Researcher: A phenylalanine on one helix stands out at this site on the PucR C-terminal helix-turn-helix domain-containing protein from Bacillaceae.

The target sequence is: MNVVFHRFRQKGFALFEELGAYTILHHLDNKEAVEFFIKRHLEPLLNYSEGKSMDLFHTLRVFLYNNGNIKNSAEELFIHRSSLLYRLEKIESLLEIDLNDADHRFNMMMAYKLYDLYYSKTTERI

The starting 66-residue minibinder is: SAEGSHHIAMAAAAMVLEEQRRNGSANPDNARSALRIFDRLFEYPDLSPEYRREAREAYDRVRSLL

How do they meet?

Modeller: Every structure and binding verdict here comes from computation, not measurement. That phenylalanine is target Phe106, surrounded by Ala12, Met15 and Val16 from the binder's first helix and Asn30, Ser33, Ala34 and Ile37 from its second. Each trial edits the baseline, the best design so far.

Researcher: Would Met15Thr, Ala34Val and Glu57Met be worth keeping?

Modeller: No, predicted binding declines sharply, with no reliable pose. Binder Met15 spans target Phe106, Met109, Met110 and Lys113, a reach threonine lacks, and valine may crowd Phe106. Binder Glu57 has no steady contact to lose, but no edit is isolated.

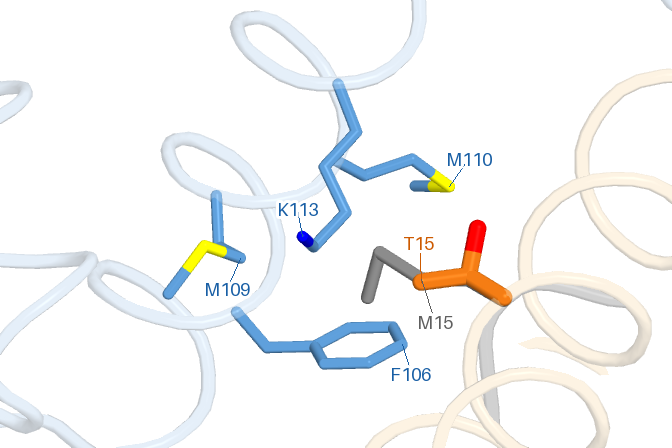
Met15Thr overlaid on the baseline pose, old side chain gray and new orange, with target Phe106, Met109, Met110 and Lys113 blue. The close-ups each come from a single predicted structure, whose polar contacts are dashed; the text goes by what most predictions agree on, which may be fewer bonds.

Researcher: Is the Ser33Thr, Ala58Val variant predicted to bind worse than the baseline?

Modeller: Yes, far worse, and it cannot be placed confidently. Binder Ser33 hydrogen-bonds to target Asp103 beside Phe106, where threonine's extra methyl may fit poorly. Binder Ala58 has no steady contact, so any effect there may be indirect.

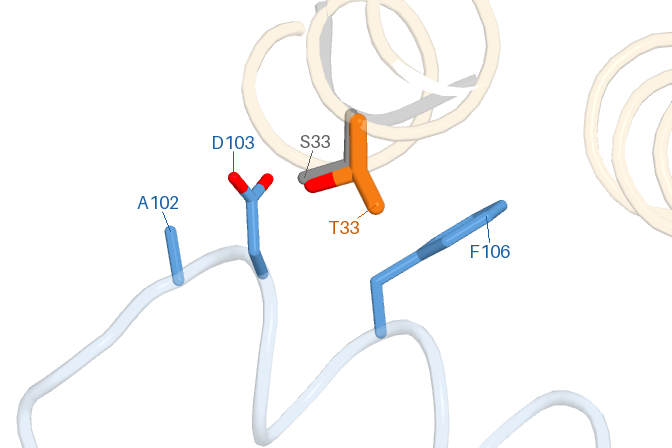
Ser33Thr overlaid on the baseline pose, with target Ala102, Asp103 and Phe106.

Researcher: Summarise the effect of Ala13Ile with Ala34Leu.

Modeller: Reduced predicted binding. Binder position 13 stays without a steady partner, and Leu34 meets target Phe106 as alanine does. The pose shifts, bringing binder Ile8 against target Val34. These contacts don't explain the decline.

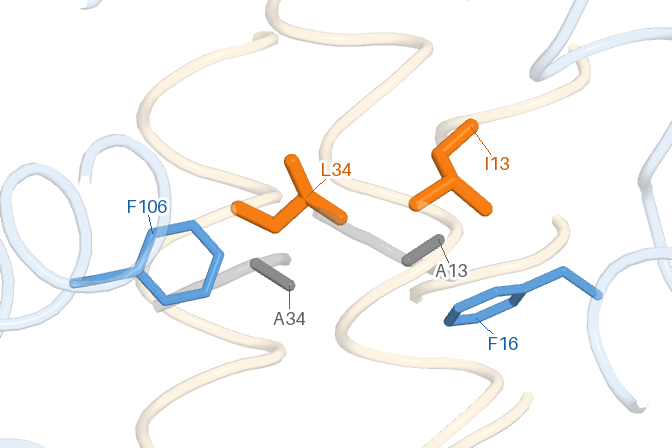
Ala34Leu and Ala13Ile, with target Phe16 and Phe106.

Researcher: Would Ala11Trp, Ser33Leu and Arg61Leu be worth adopting?

Modeller: No, modelled binding falls steeply, and the binder sits differently. Its Ala11 grazes target Met110 and Leu114, whereas tryptophan lies against Phe16, Phe36, Phe37 and His41. Binder Leu33 leaves target Asp103 and Phe106 for Glu32, Glu35 and Phe36, while binder Leu61 finds target Val4 and Phe5. The added hydrophobic bulk may favor another surface.

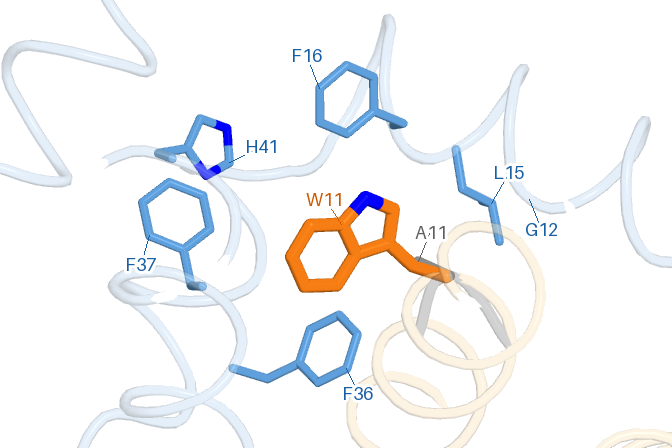
Ala11Trp, old binder overlaid on the new pose, with target Phe16, Phe36, Phe37 and His41.

Researcher: Is His7Trp with Ala11Val worse than the baseline?

Modeller: No, it is predicted to bind better and becomes the baseline. Binder position 7 trades a hydrogen bond to target Asn30 for packing against His27, Leu28, Ala33, Val34 and Leu114, and binder Val11 also settles against Leu114. Both plausibly suit this largely nonpolar patch. The pose shifts, bringing binder Leu17 and Glu18 against target Leu19 and Leu15, respectively.

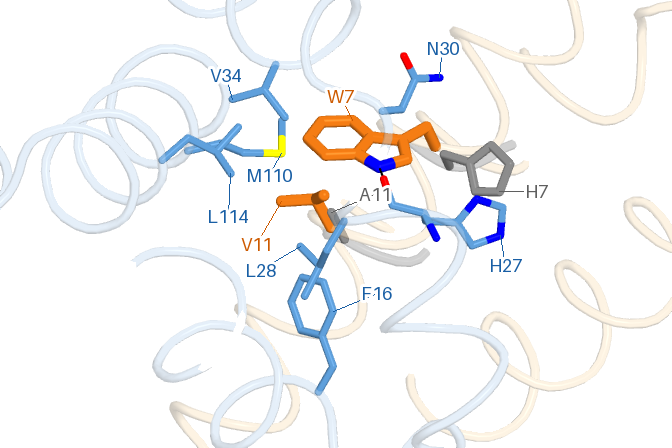
His7Trp and Ala11Val, with target His27, Leu28, Asn30, Val34 and Leu114.

Researcher: What follows from Leu17Ile, Ser33Ala and Arg61Phe?

Modeller: Essentially unaltered predicted binding, so the baseline stays. Binder Ile17 loses target Leu19, and binder Ala33 touches target Asp103 and Phe106 without the hydrogen bond. Binder position 61 exchanges target Glu18 and Leu19 for Gly12. New contacts in the shifted pose, including binder Asp29 against target Ala102, may compensate.

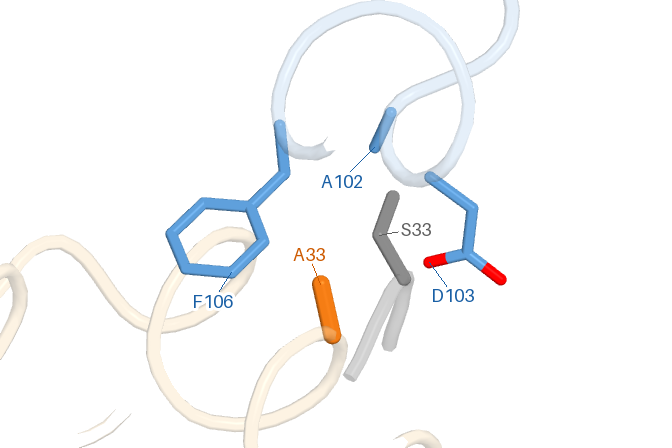
Ser33Ala, with target Ala102, Asp103 and Phe106.

Researcher: Would His6Tyr, Ser33Ala and Arg61Tyr be worth keeping?

Modeller: No, predicted binding declines. The tyrosines lose hydrogen bonds to target His27 and the target Glu18 backbone, respectively, and binder Trp7 slips off target Val34 and Leu114. Since Ser33Ala also appears in the previous, neutral variant, the tyrosines seem likelier causes.

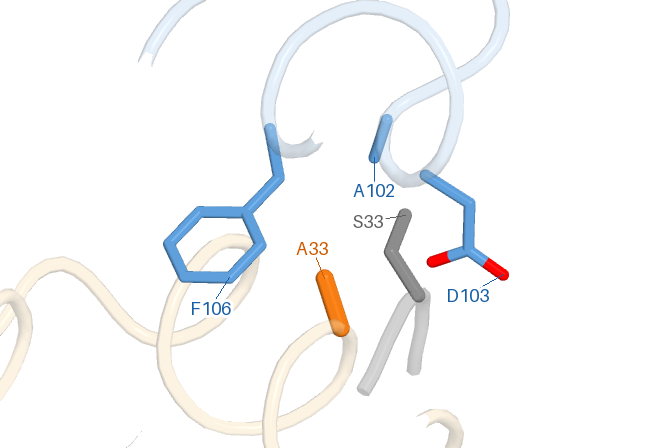
Ser33Ala, shown with target Ala102, Asp103 and Phe106.

Researcher: Is the Trp7Phe, Leu17Lys, Arg61Glu variant worse than the baseline?

Modeller: Yes, computed binding is far worse, and the placement is uncertain. Lysine puts charge where binder Leu17 meets target Leu19, and glutamate may repel target Glu18, whose backbone binder Arg61 hydrogen-bonds. The ring at binder position 7 also shrinks, though its share is unknown.

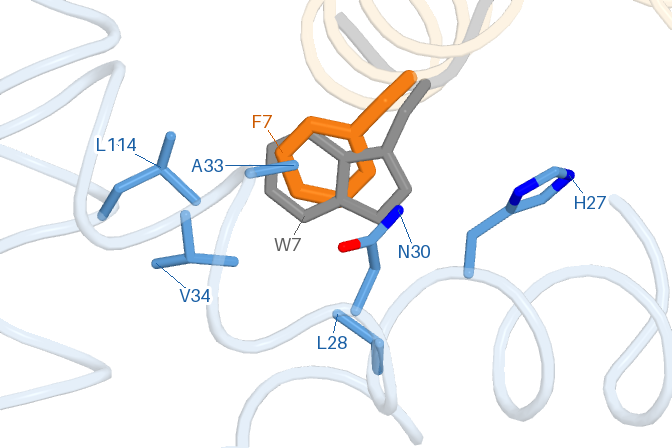
Trp7Phe overlaid on the baseline pose, with target His27, Val34 and Leu114.

Researcher: Summarise Ala14Met, Ser33Asn and Glu54Pro.

Modeller: Greatly reduced predicted binding, without a dependable pose. Methionine may crowd target Phe16, and asparagine may not reproduce serine's bond to target Asp103. Proline could distort the binder's third helix where Glu54 meets target Thr23.

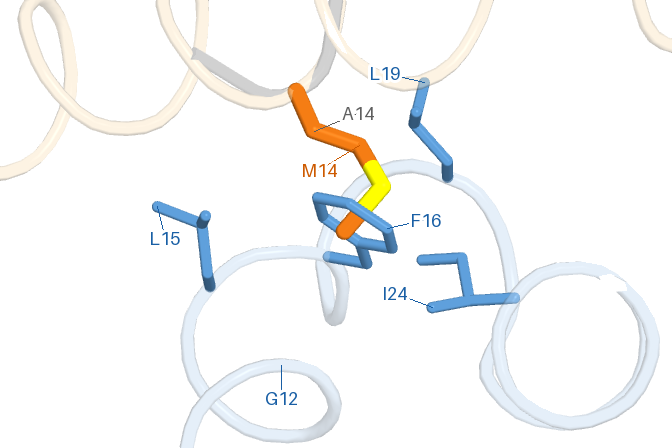
Ala14Met overlaid on the baseline pose, with target Leu15, Phe16 and Leu19.

Researcher: Would Met10Lys, Ala12Glu and Ile37Ala be worth adopting?

Modeller: No, expected binding drops sharply, and no clear pose emerges. Binder Met10 lacks a steady partner, but Ala12 and Ile37 both touch target Phe106. Adding charge beside that ring while removing nonpolar cover is probably costly.

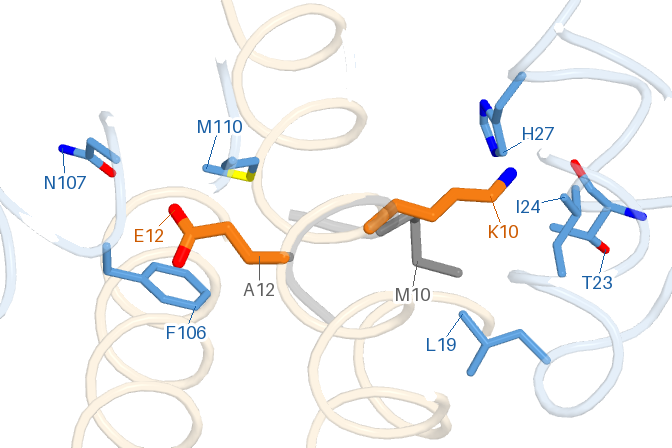
Met10Lys and Ala12Glu overlaid on the baseline pose, with target Thr23, Phe106 and Met110.

Researcher: Is the Ile8Phe, Leu17Phe, Ile37Tyr variant worse than the baseline?

Modeller: No, predicted binding is better, and all three carry forward. Binder Phe8 keeps target Phe37 and Met110 and adds Ala33. Binder Tyr37 keeps target Phe106, adds Met110 and hydrogen-bonds to Asn107. Binder Phe17 loses target Leu19, so broader aromatic packing at the other two positions and the new bond are plausible, unseparated explanations.

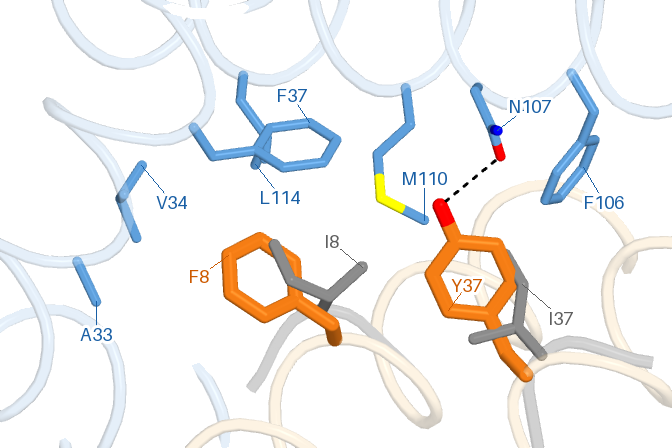
Ile37Tyr and Ile8Phe, with target Ala33, Phe37, Phe106, Asn107 and Met110.

Researcher: What follows from Ala14Met, Glu18Asp and Glu54Asp?

Modeller: Reduced modelled binding. Binder Glu18 forms a salt bridge with target Lys113, which the shorter aspartate loses. That may outweigh binder Met14's new packing against target Phe16 and Ile24. Binder Asp54 only brushes target Arg9.

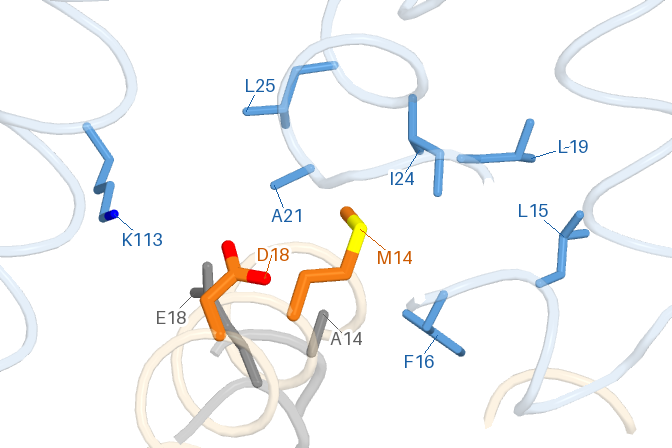
Glu18Asp and Ala14Met, with target Phe16, Ile24 and Lys113.

Researcher: Would His6Phe with Tyr44Arg be worth keeping?

Modeller: No, predicted binding declines. Neither position holds a steady contact before or after, suggesting an indirect effect. In the shifted pose, binder Trp7 loses target Val34 and Leu114, although binder Phe8 picks up the latter. Binder Glu3 also approaches the like-charged target Asp29.

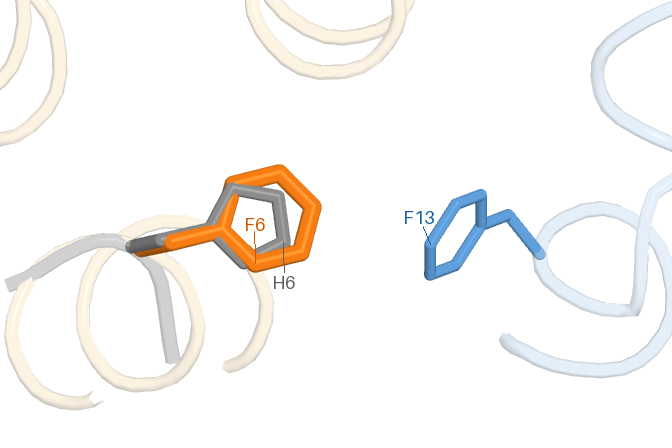
His6Phe, old binder overlaid on the new pose, with target Phe13.

Researcher: Is the Phe8Gln, Ala14Met, Tyr37Asp variant worse than the baseline?

Modeller: Yes, it is predicted to bind far worse, with no trustworthy placement. Polar side chains replace the rings covering target Phe37, Phe106 and Met110, probably undoing that hydrophobic packing. Methionine's effect near target Leu19 cannot be separated.

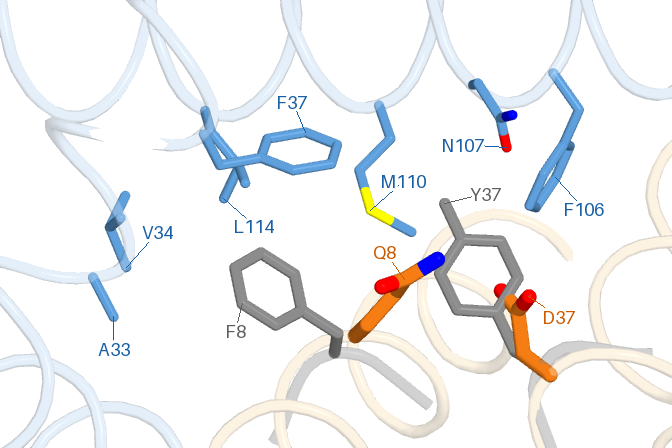
Phe8Gln and Tyr37Asp overlaid on the baseline pose, with target Phe37, Phe106 and Met110.

Researcher: Summarise Phe8Tyr, Ala12Asn and Arg21Leu.

Modeller: Much weaker predicted binding, with the pose unresolved. Tyrosine brings a hydroxyl to a nonpolar contact with target Phe37 and Met110, asparagine adds polarity beside target Phe106, and leucine cannot keep binder Arg21's salt bridge to target Glu18. Any could contribute.

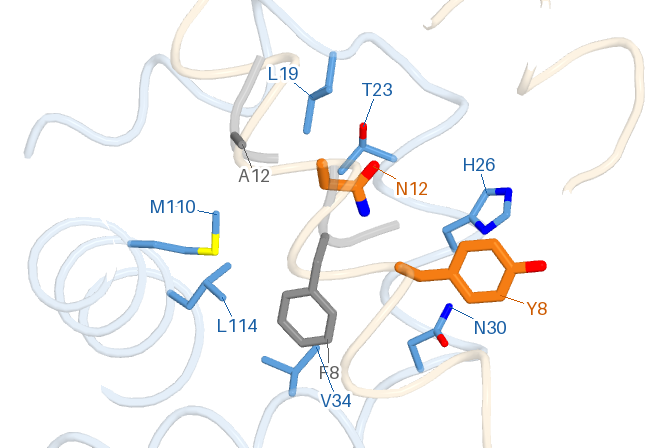
Phe8Tyr and Ala12Asn overlaid on the baseline pose, with target Val34, Met110 and Leu114.

Researcher: Would His6Phe with Trp7Phe be worth adopting?

Modeller: Not especially; predicted binding barely changes, and the baseline stays. Binder Phe6 only skims target Thr23. Binder Phe7 retains target Asn30 and Val34 but loses His27 and Leu114. Binder Phe8 takes up Leu114, perhaps offsetting the smaller ring.

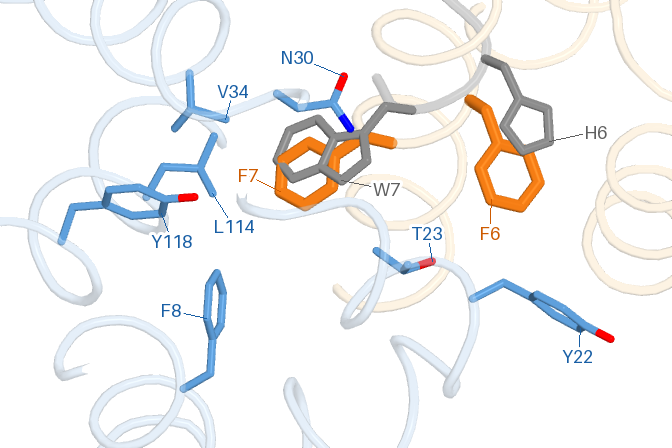
Trp7Phe and His6Phe, with target Thr23, Asn30, Val34 and Leu114.

Researcher: Which design is best overall?

Modeller: The one carrying His7Trp, Ile8Phe, Ala11Val, Leu17Phe and Ile37Tyr. Its predicted binding is far better than the starting design's, and its modelled interface is confident.

Its sequence is: SAEGSHWFAMVAAAMVFEEQRRNGSANPDNARSALRYFDRLFEYPDLSPEYRREAREAYDRVRSLL

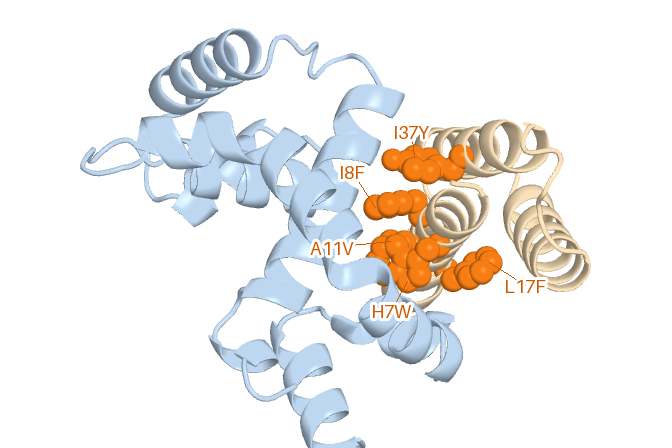
The final complex, target pale blue and binder pale orange, with side chains changed from the start as orange spheres.

Researcher: What does this target want from a binder?

Modeller: The predictions favor nonpolar cover for target Phe106 and Met110: small Ala12, Val16 and long Met15 on the binder, with Tyr37 adding both a ring and a hydrogen bond. They favor aromatics at binder positions 7 and 8, beside a modest Val11, for the patch around target Val34, Phe37 and Leu114. Position 7 can accept phenylalanine in at least one setting.

Around that core, the favored design pairs binder Glu18, Arg21, Asp29 and Arg36 with target Lys113, Glu18, Arg105 and Asp103, respectively, and keeps binder position 33 small. The predictions disfavor variants with polar replacements at binder positions 8 or 12, shorter side chains at 15, 18 or 37, or more bulk at 14, 33 or 34, though each preference is inferred from edits made together.